# A nanobody against a PTS sugar transporter subunit IIA: notes on a binding surface

The surface that the binder covered was largely greasy, formed by helices and loops, with positively charged side chains at its edges and in its middle. It belonged to PTS sugar transporter subunit IIA from a Bacillota bacterium, possibly one domain of the full protein. Such subunits relay phosphate during bacterial sugar uptake. All structures and binding outcomes below were computed, none measured at the bench.

Target sequence: MIKVANYISLDRVFLFEEEKDKDTIIRKLCESIALSENITHPQKFTEDILKREKIMSTGIGLGIAIPHTKSEHVKDITIALGVSPSGIEWESLDGKPVHFIVMIAANVSQHNDYLKILAKVALVLKSEKKRNLLIHAGSPKAIYEVFSTL

Starting nanobody sequence: QVQLVESGGGLVQPGGSLRLSCAASGFTLSSYNVGWFRQDPGKEREFVAALTSIYGKPAYADSVKGRFTISRDNAKNTLYLQMNNPKPEDTAVYYCARLNDDIPDIDPSFYDYWGQGTQVTVSS

Predicted structure:
């Protein structure tokens, strides 16, 4: 059984109240993941995330973006989470701002687990109730608690 | 049964054009993320272009942007790749592929169905 909470820690959860720049937000989330012991080459990991995002936006609708990579520079799945109550321009596929950013780093061998985590994250964020809780949470700890039950 | 069949490959001159077709059966093309990949002998498949199911937005690899156009004809359930101003480095076997996930991607490992490919050769 995949529990998303196993891959998130409080120090990788962010509330973005003032920051509006997509590149800056991606780099901050990458930095938080790279502080874990799971990233063997922080700069290459960040380049992998940015390269993937440049080709095709991971903004999939409902205010959700899922910047991600499967990389040899990642030892094990590691997740960072950001919430932006005011929204961020992400070139989303639906043309709307992003409010919920879930960054997923995975090893090249973890494709099936990666897909299960994506499905669970999407299920949580399809809930309007959960989205409202996240938008109004007011702190990284409160945001983390929404995801701790996954 | 899901099936993808590429056609339209062949020899093309630099500055010319070529249109690849991918006939889909066993599923509705517009309901899935679909794309074109290419492969040199001995190398991994490389992303060329994709068309998202929900919003119909195209995405292109930097190497082909501005020269290639992905499109579909829903009535014929067919995906196309229009190759304008091809270069020798575009020489490859071209594959049509379907992704069985709501999140479109450039990584070939996310695509669950593939055609058999069609050879494109760009003469010098």
């Amino acid at each position: 059984m995949i529990k998303v909470a196993n891959y998130i820690s409080l120090d990788r959860v962010f509330l973005f109240e003032e920051e509006k720049d997509k590149d800056t937000i991606i780099r901050k989330l990458c930095e938080s993941i790279a502080l874990s012991e799971n990233i063997t080459h922080p700069q290459k990991f960040t380049e992998d995330i940015l390269k993937r995002e440049k080709i095709m936006s991971t903004g999939i609708g409902l205010g959700i973006a899922i910047p991600h990579t499967k990389s040899e520079h990642v030892k094990d799945i590691t997740i960072a989470l950001g919430v932006s109550p005011s929204g961020i321009e992400w070139e989303s596929l639906d043309g709307k701002p992003v409010h919920f950013i879930v960054m997923i780093a995975a090893n090249v061998s973890q494709h099936n687990d990666y897909l299960k985590i994506l499905a669970k994250v999407a299920l949580v964020l399809k809930s309007e109730k959960k989205r409202n809780l996240l938008i109004h949470a007011g702190s990284p700890k409160a945001i983390y608690e929404v995801f701790s039950t996954l | 049964q899901v099936q993808l069949v590429e056609s339209g490959g062949g020899l093309v001159q630099p500055g010319g054009s070529l249109r690849l077709s991918c006939a889909a059966s066993g599923f509705t093309l517009s309901s899935y993320n679909v794309g074109w990949f290419r492969q040199d002998p001995g190398k991994e498949r490389e992303f060329v272009a994709a068309l998202t199911s929900i919003y119909g937005k195209p995405a292109y690899a930097d190497s082909v942007k501005g020269r290639f156009t992905i499109s579909r004809d829903n009535a014929k359930n067919t995906l196309y790749l229009q190759m304008n101003n091809p270069k020798p480095e575009d020489t490859a076997v071209y594959y049509c592929a379907r992704l069985n996930d709501d999140i479109p991607d450039i990584d070939p490992s996310f695509y669950d169905y593939w055609g058999q490919g069609t050879q494109v050769t760009v003469s010098s």

Residues were numbered sequentially along each chain, not by an antibody scheme. On the target, Met56, Ile60, Leu93, Leu115 and Leu118 supplied much of the greasy area, while Arg52, Lys54 and Lys70 supplied positive charge. In the starting nanobody, CDR3 did most of the work: Ile103 lay against Ile60 and Leu118, Asp105 paired with Arg52 and Asp107 with Lys70. Thr52 and Tyr55 of CDR2 covered Leu93, and the framework residue Phe47 rested on Ile55. Below, "the reference" means the best design so far.

## Ser109 to His

Ser109, in the binder's CDR3, hydrogen-bonded to the target's Lys70. This design replaced it with histidine. Predicted binding was improved, and the substitution was carried into the reference. His109 gave up the bond to Lys70 and lay against the target's His111 instead. The larger aromatic ring probably offered more contact surface than the small serine, while Asp107 still held Lys70.

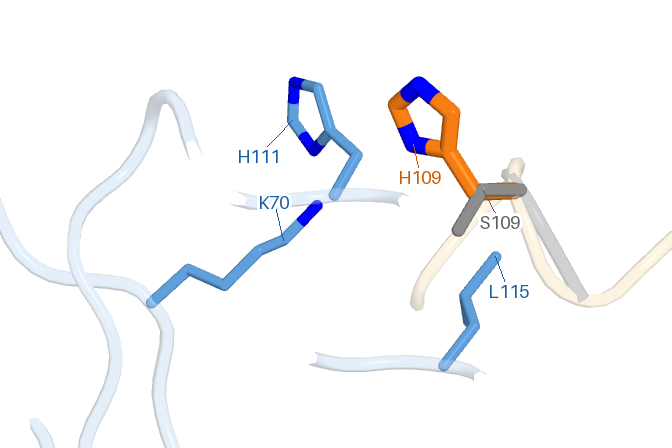
Ser109 to His in close-up, old side chain gray, new one orange and target residues Lys70, His111 and Leu115 blue, with the old binder laid onto the new pose. Dashes in these pictures mark polar contacts in a single prediction; the text counts only contacts that most of the models share.

## Lys57 to Phe

Lys57 sat in CDR2, where it only grazed the target's Ser92 and Leu93. The design put phenylalanine there. Predicted affinity was far lower, so the reference kept Lys57. The new complex was not modelled with confidence, so no contacts could be assigned to Phe57. The light touch of the old lysine did not explain so large a drop.

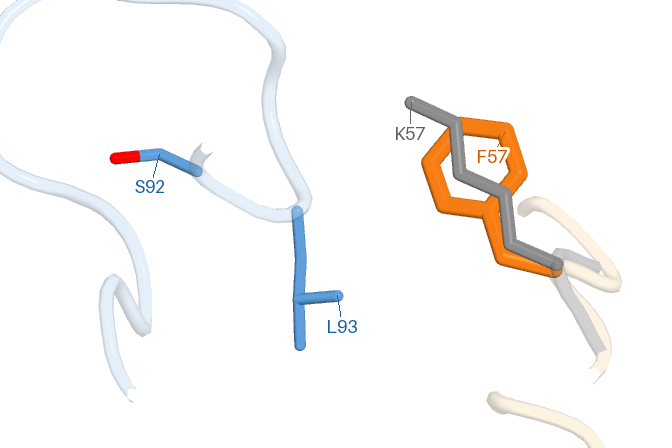
Lys57 to Phe near target residues Ser92 and Leu93, with the variant laid onto the earlier design's pose.

## Ile103 to Pro, Asp107 to Leu, Phe110 to Tyr

Three CDR3 residues changed together. Ile103 had rested on the target's Ile60 and Ala122, Asp107 had formed a salt bridge with Lys70, and Phe110 had covered Tyr114, Leu115 and Leu118. The combination was expected to hurt binding badly, and the reference stood. No dependable placement emerged for the new side chains. Leucine could not have kept the charge pairing with Lys70, which may have contributed, but the three effects could not be separated.

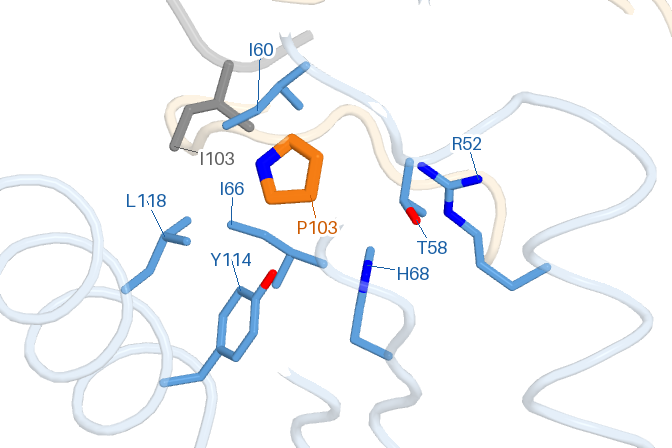
Ile103 to Pro, with target residues Arg52, Thr58, Ile60, Ile66, His68, Tyr114 and Leu118.

## Thr52 to Val

Thr52 of CDR2 lay against the target's Leu93. Valine, similar in size but without the hydroxyl, took its place. Predicted binding was essentially unchanged, and the reference retained threonine. Val52 touched Met56 as well as Leu93. The extra greasy contact was apparently worth little overall.

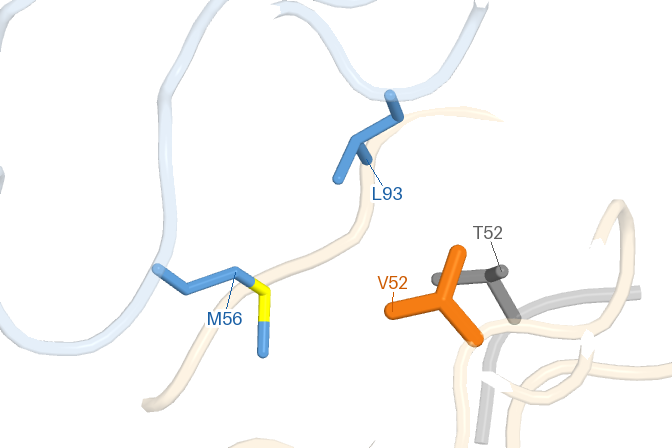
Thr52 to Val beside target residues Met56 and Leu93.

## Thr52 to Val, Lys57 to Tyr, Asp102 to Trp

Here valine at position 52 was joined by two more substitutions. Thr52 had covered Leu93, Lys57 had brushed Ser92 and Leu93, and Asp102 of CDR3 had formed a salt bridge with the target's Lys126. Together the changes reduced predicted binding, and none was kept. Val52 now met Met56 rather than Leu93, Tyr57 made only a slight contact with Leu93, and Trp102 spread over Ile60, Ala122 and Lys126. Tryptophan gained surface but lost the charge pairing, a plausible cost, though the blame could not be assigned to one residue.

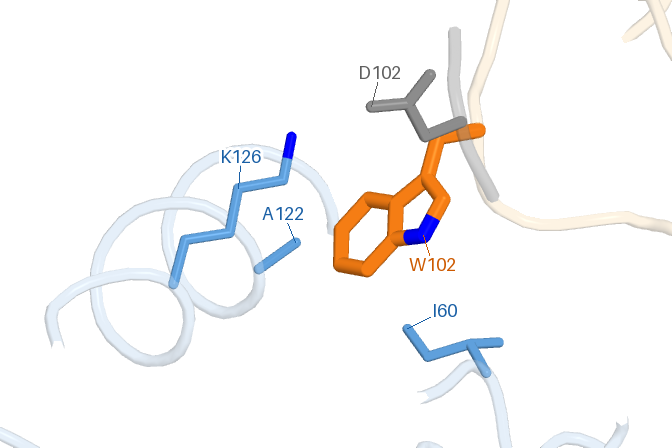
Asp102 to Trp, with target residues Ile60, Ala122 and Lys126.

## Ser30 to Gly, Asp101 to Asn, Ile106 to Glu

Ser30 in CDR1 and Asp101 in CDR3 had no steady contact with the target. Ile106, also in CDR3, had rested on Arg52, Ile55 and Met56. With all three replaced, predicted affinity was higher, and the trio entered the reference. Glu106 formed a salt bridge with Arg52 while still touching Ile55. Phe47 also reached Met56, and Asp105 lay closer against Arg52. A negative side chain beside an arginine was a likely source of the gain, but Gly30 and Asn101, still without steady contacts, were not tested apart from it.

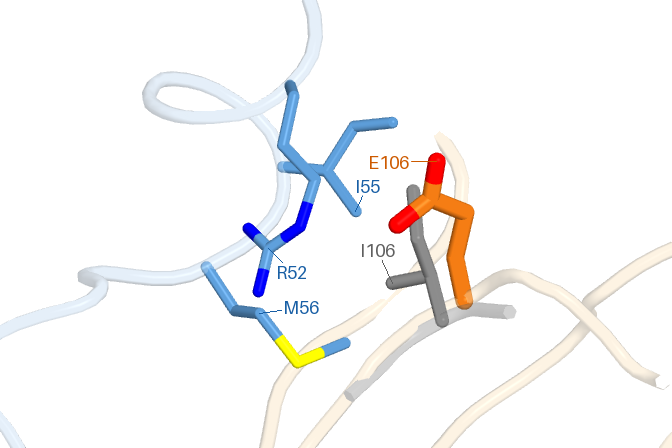
Ile106 to Glu, with target residues Arg52, Ile55 and Met56.

## Ala50 to Thr, Tyr55 to Arg, Asp102 to Tyr

Ala50, in CDR2, had just reached the target's Met56. Tyr55 had covered Leu93 and Asp94, and Asp102 had held Lys126 through a salt bridge. The three substitutions together were expected to hurt, and the reference was left as it was. Thr50 made a fuller contact with Met56, and Ile103 gained one with His68. Yet Arg55 kept only Asp94, and Tyr102 had just a faint touch on Ala122 and Lys126. Losing the aromatic cover over Leu93 and the charge pairing at Lys126 may have outweighed the gains.

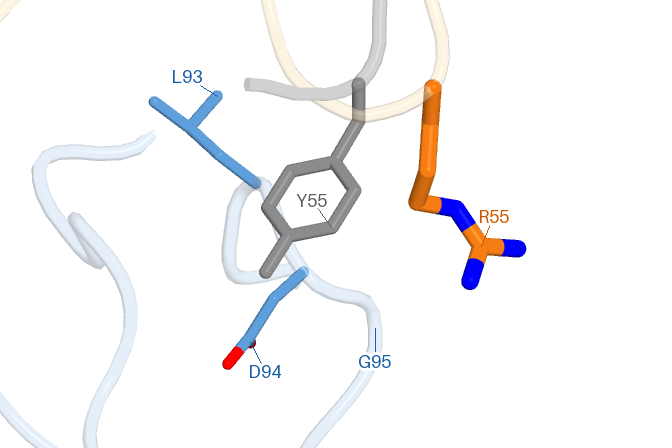
Tyr55 to Arg near target residues Leu93, Asp94 and Gly95.

## Lys57 to His, Ile103 to Gly, Asp105 to Asn

In the reference, Lys57 lay along Leu93, Ile103 filled a greasy area made by Ile60, Ile66 and Leu118, and Asp105 had both a salt bridge with Arg52 and a hydrogen bond to His68. All three were replaced. Predicted binding was greatly reduced, and the reference did not change. The modelled position of the variant was too uncertain to read contacts from. Glycine has no side chain to fill a greasy area and asparagine has no charge for Arg52, so either loss could have mattered.

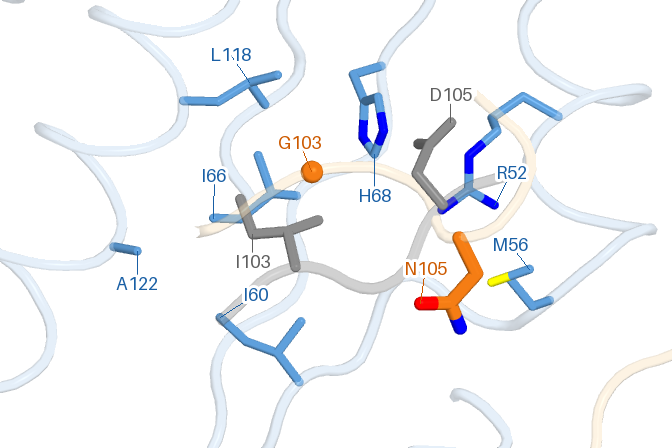
Ile103 to Gly and Asp105 to Asn, with target residues Arg52, Met56, Ile60, Ile66, His68, Leu118 and Ala122, the variant laid onto the earlier design's pose.

## Asp102 to Pro

This design changed only Asp102, the CDR3 partner of the target's Lys126, to proline. Predicted affinity fell sharply, and aspartate stayed in the reference. Pro102 made only glancing contact with Ile60 and Ala122. In this background, an uncharged residue probably did not repay the lost salt bridge.

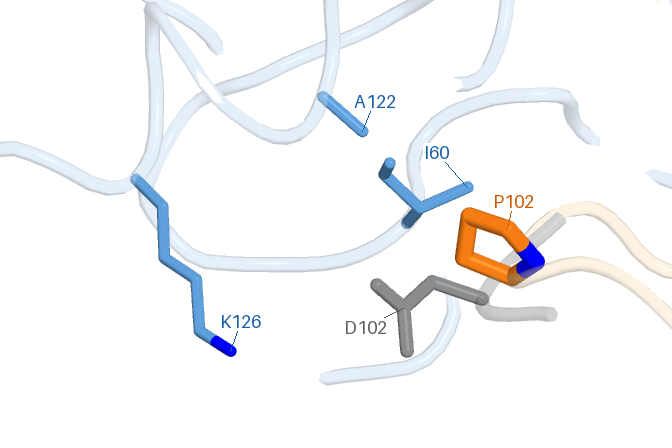
Asp102 to Pro, with target residues Ile60, Ala122 and Lys126.

## Pro104 to Leu, His109 to Tyr, Phe110 to Trp

Pro104 had lain on Met56 and Leu93 while its backbone hydrogen-bonded to Arg52. His109 had rested on His111, with a backbone hydrogen bond to it as well, and Phe110 had covered Tyr114, Leu115 and Leu118. Changing all three was expected to hurt severely, so the reference remained. The predicted complex was not trustworthy enough to show where the new residues went. Larger side chains at 104 and 110 may have fitted poorly, but this was only a guess from size.

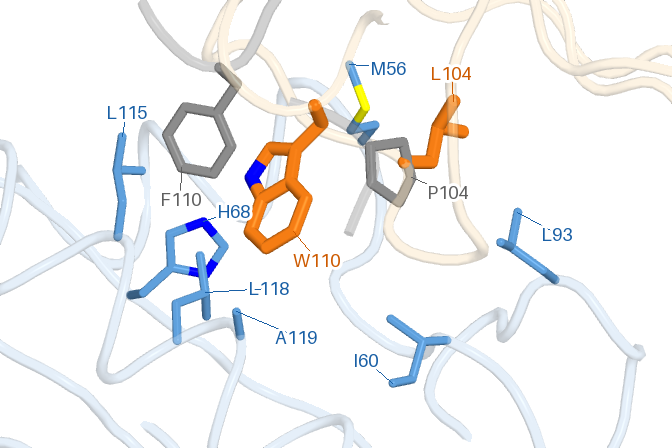
Pro104 to Leu and Phe110 to Trp, with target residues Met56, Ile60, His68, Leu93, Leu115, Leu118 and Ala119.

## Tyr55 to His, Asp102 to Asn, Asp105 to Glu

Tyr55 had covered Leu93 and Asp94, Asp102 had paired with Lys126, and Asp105 had engaged Arg52 and His68. The design altered all three. Much lower affinity was predicted, and no change was kept. His55 hydrogen-bonded to the backbone of Leu93 and Asp94, and Lys57 did so to the backbone of Glu91. Ala50 also touched Met56. Glu105 kept the salt bridge with Arg52 and the bond to His68, whereas Asn102 barely met Ile60 and Leu93. The lost charge pairing at Lys126 may have played a part, but the contacts did not account for the size of the drop.

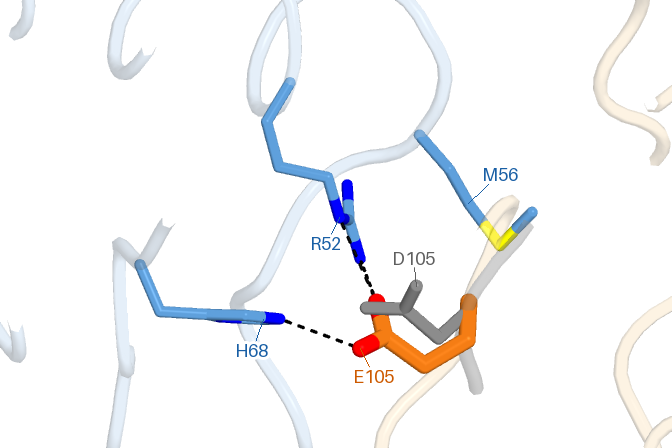
Asp105 to Glu, with target residues Arg52, Met56 and His68.

## Asp102 to Trp, Ile103 to Thr, His109 to Met

Asp102 had its salt bridge with Lys126, Ile103 its greasy contacts with Ile60, Ile66 and Leu118, and His109 its place against His111. After all three were substituted, predicted binding was far weaker, and the reference held. No new contact could be read with confidence. Threonine is more polar than isoleucine and so was probably less suited to that greasy area, though the other two changes clouded the matter.

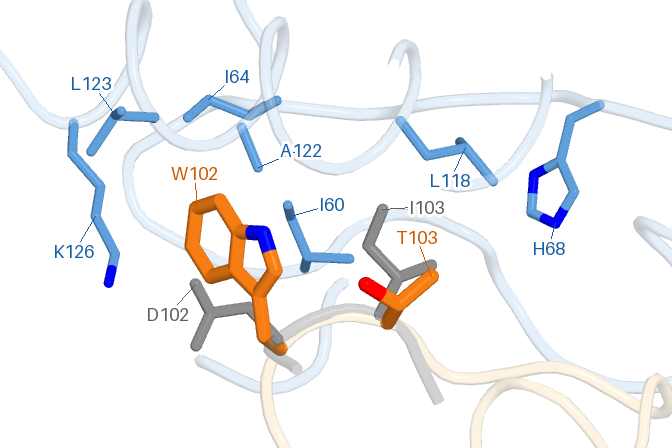
Asp102 to Trp and Ile103 to Thr, with target residues Ile60, Ile64, His68, Leu118, Ala122, Leu123 and Lys126.

## Asp102 to Ser, Asp105 to Gly, Phe110 to Tyr

Two acidic residues and one aromatic were changed: Asp102, paired with Lys126; Asp105, paired with Arg52 and bonded to His68; and Phe110, resting on Tyr114, Leu115 and Leu118. The outcome was a large predicted loss, and the reference was untouched. The variant's placement stayed unresolved. Serine and glycine both lacked the negative charge that had faced Lys126 and Arg52, which probably contributed.

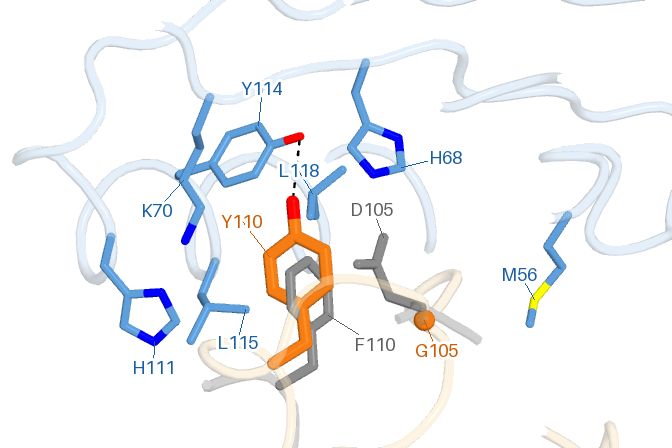
Asp105 to Gly and Phe110 to Tyr, with target residues Met56, His68, Lys70, His111, Tyr114, Leu115 and Leu118.

## Asp105 to Arg

Only Asp105 changed, from a residue that formed a salt bridge with Arg52 and a hydrogen bond to His68 into a positively charged one. Predicted affinity was far lower, so aspartate remained in the reference. The model gave no reliable contacts for Arg105. An arginine facing the target's Arg52 would likely have met repulsion where there had been attraction.

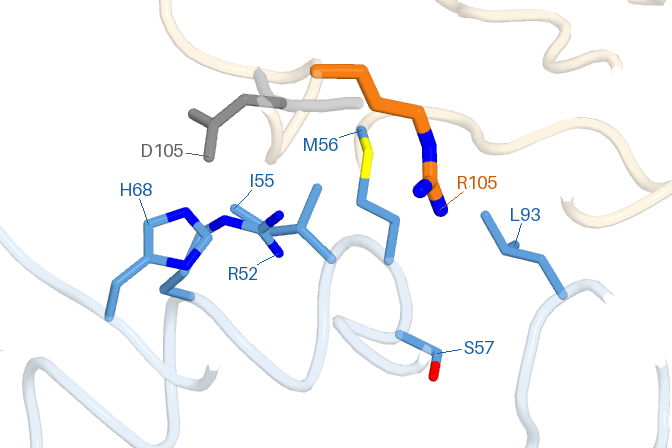
Asp105 to Arg, with target residues Arg52, Ile55, Met56, Ser57, His68 and Leu93, the variant laid onto the earlier design's pose.

## Asn33 to His, Leu99 to Asn, Asp102 to Pro

Proline returned at position 102, again replacing the partner of Lys126, now alongside two other substitutions. Asn33 in CDR1 and Leu99 in CDR3 had no steady contact with the target. Predicted binding was greatly improved, and all three changes joined the reference. Pro102 now lay against Ala119 and Ala122, and the side chain of Asn101 hydrogen-bonded to the backbone of Leu115. Phe47 lost Ile55. His33 and Asn99 still touched nothing steadily. Since proline alone had been predicted to hurt, its benefit seemed to depend on one or both companions, perhaps through the shape of the loop.

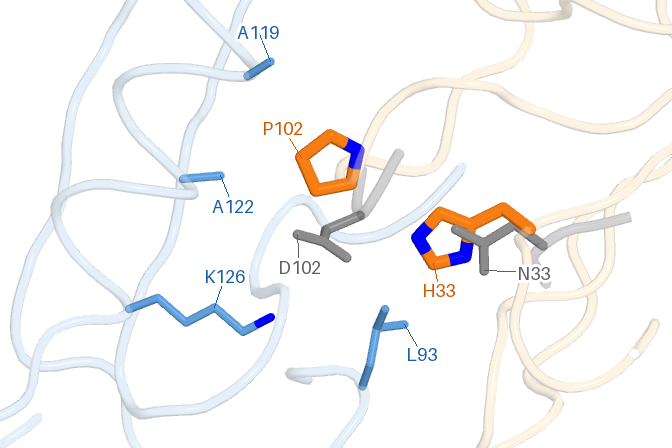
Asp102 to Pro and Asn33 to His, with target residues Leu93, Ala119, Ala122 and Lys126.

## Asp105 to His

Asp105 still paired with Arg52 and hydrogen-bonded to His68 when histidine replaced it. The substitution was expected to hurt greatly, and the reference kept aspartate. His105 hydrogen-bonded to both Arg52 and His68 and lay against them. Ile103 shifted from Ile60 towards His68, His109 made a backbone hydrogen bond to His111, and Phe110 touched His111. Hydrogen bonds alone were probably a poor substitute for the full negative charge opposite Arg52.

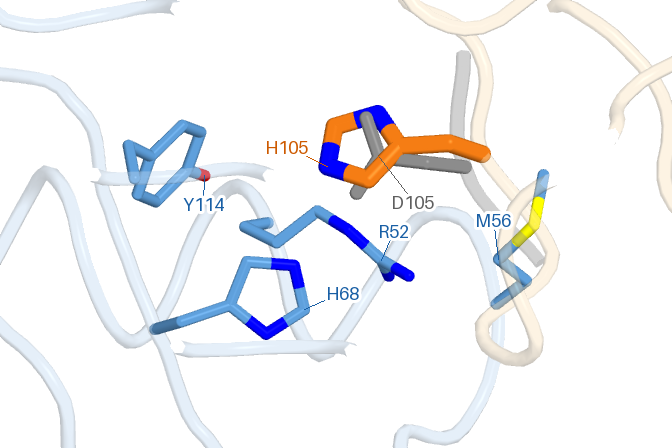
Asp105 to His, with target residues Arg52, Met56, His68 and Tyr114.

## Ala59 to Val, Asp105 to Asn, Glu106 to Pro

Ala59, in CDR2, had touched Met56. Asp105 and Glu106 had both formed salt bridges with Arg52, and Glu106 had also rested on Ile55. With all three changed, a large fall in binding was predicted, and the reference persisted. Val59 kept Met56, Asn105 kept only the hydrogen bond to His68, and Pro106 lay on Arg52, Ile55 and Met56. Ile103 gained His68, and His109 a backbone hydrogen bond to His111. The likeliest cost was the loss of both negative charges facing Arg52.

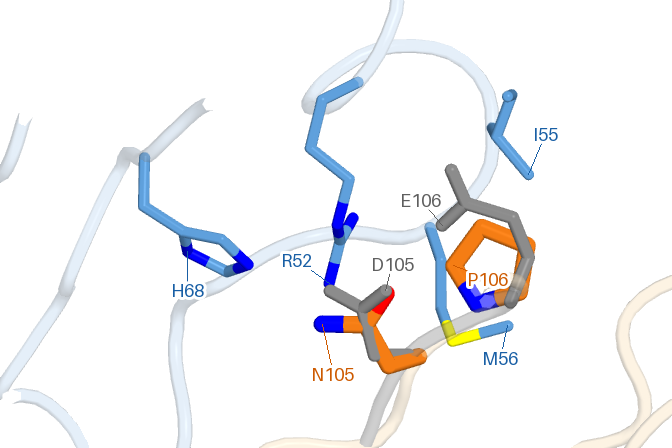
Glu106 to Pro and Asp105 to Asn, with target residues Arg52, Ile55, Met56 and His68.

## Ala50 to Met, Tyr55 to His, Pro102 to Gly

Ala50 had only skimmed Met56, Tyr55 had covered Leu93 and Asp94, and Pro102 had lain on Ala119 and Ala122. The three replacements left predicted affinity much lower, and none was adopted. Met50 and Thr52 both reached Met56, but His55 merely brushed Leu93 and Asp94, and Gly102 hardly met Ile60. Phe47 lost Met56, Asn101 lost its bond to Leu115, and Ile103 lost Ile66. Smaller side chains at 55 and 102 probably covered less of the surface.

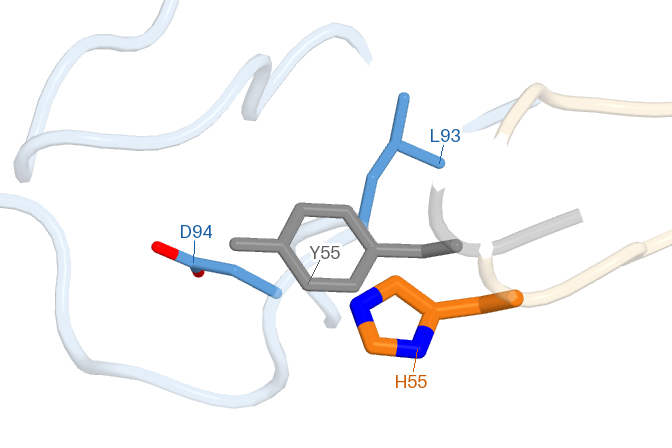
Tyr55 to His, with target residues Leu93 and Asp94.

## The best design

The strongest prediction belonged to the design carrying Gly30, His33, Asn99, Asn101, Pro102, Glu106 and His109. Its predicted binding was far better than that of the starting nanobody, and its modelled interface was confident.

Final nanobody sequence: QVQLVESGGGLVQPGGSLRLSCAASGFTLGSYHVGWFRQDPGKEREFVAALTSIYGKPAYADSVKGRFTISRDNAKNTLYLQMNNPKPEDTAVYYCARNNNPIPDEDPHFYDYWGQGTQVTVSS

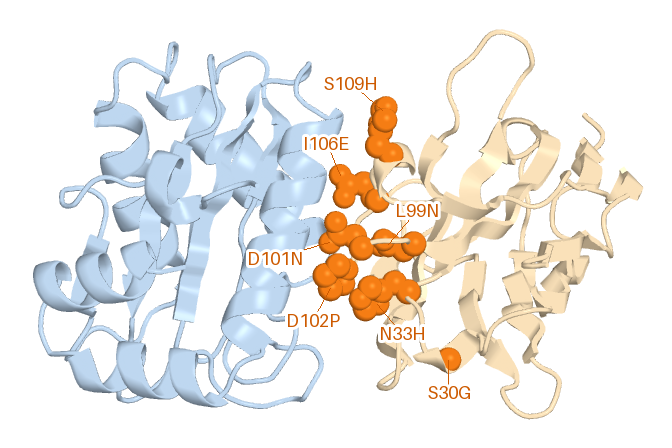
The whole final complex, target pale blue and binder pale orange, with side chains that differ from the start shown as orange spheres.

## What this target wants from a binder

The predictions most clearly favored negative charge opposite the target's Arg52. Aspartate at 105 was the firmest case: arginine and histidine each hurt when tested alone, and every other replacement came in a losing combination. Even glutamate, which kept the salt bridge, gave no support for a swap. Glutamate at 106 appeared to add to this pairing, though it arrived with two other changes. Asp107 was best kept facing Lys70, on the thinner evidence of one combined design.

The greasy area around Ile60, Ile66 and Leu118 favored isoleucine at 103, and phenylalanine at 110 suited Tyr114, Leu115 and Leu118. Proline, glycine and threonine at 103, and tyrosine and tryptophan at 110, all appeared in losing designs, but never alone. Pro104 was likewise best left in place.

Along Leu93, tyrosine at 55 was favored over arginine or histidine, again from combined changes. Position 52 tolerated threonine or valine. Lys57 was worth keeping, since phenylalanine alone hurt, for reasons the contacts did not reveal. At 109, histidine against His111 was favored over serine, while tyrosine and methionine had no support.

Position 102 depended on its surroundings. Aspartate paired with Lys126 in the earlier background, whereas proline against Ala119 and Ala122 was favored only alongside His33 and Asn99. The predictions therefore advised treating those three as a set, and avoiding changes that strip charge from Arg52 or greasy cover from the helices.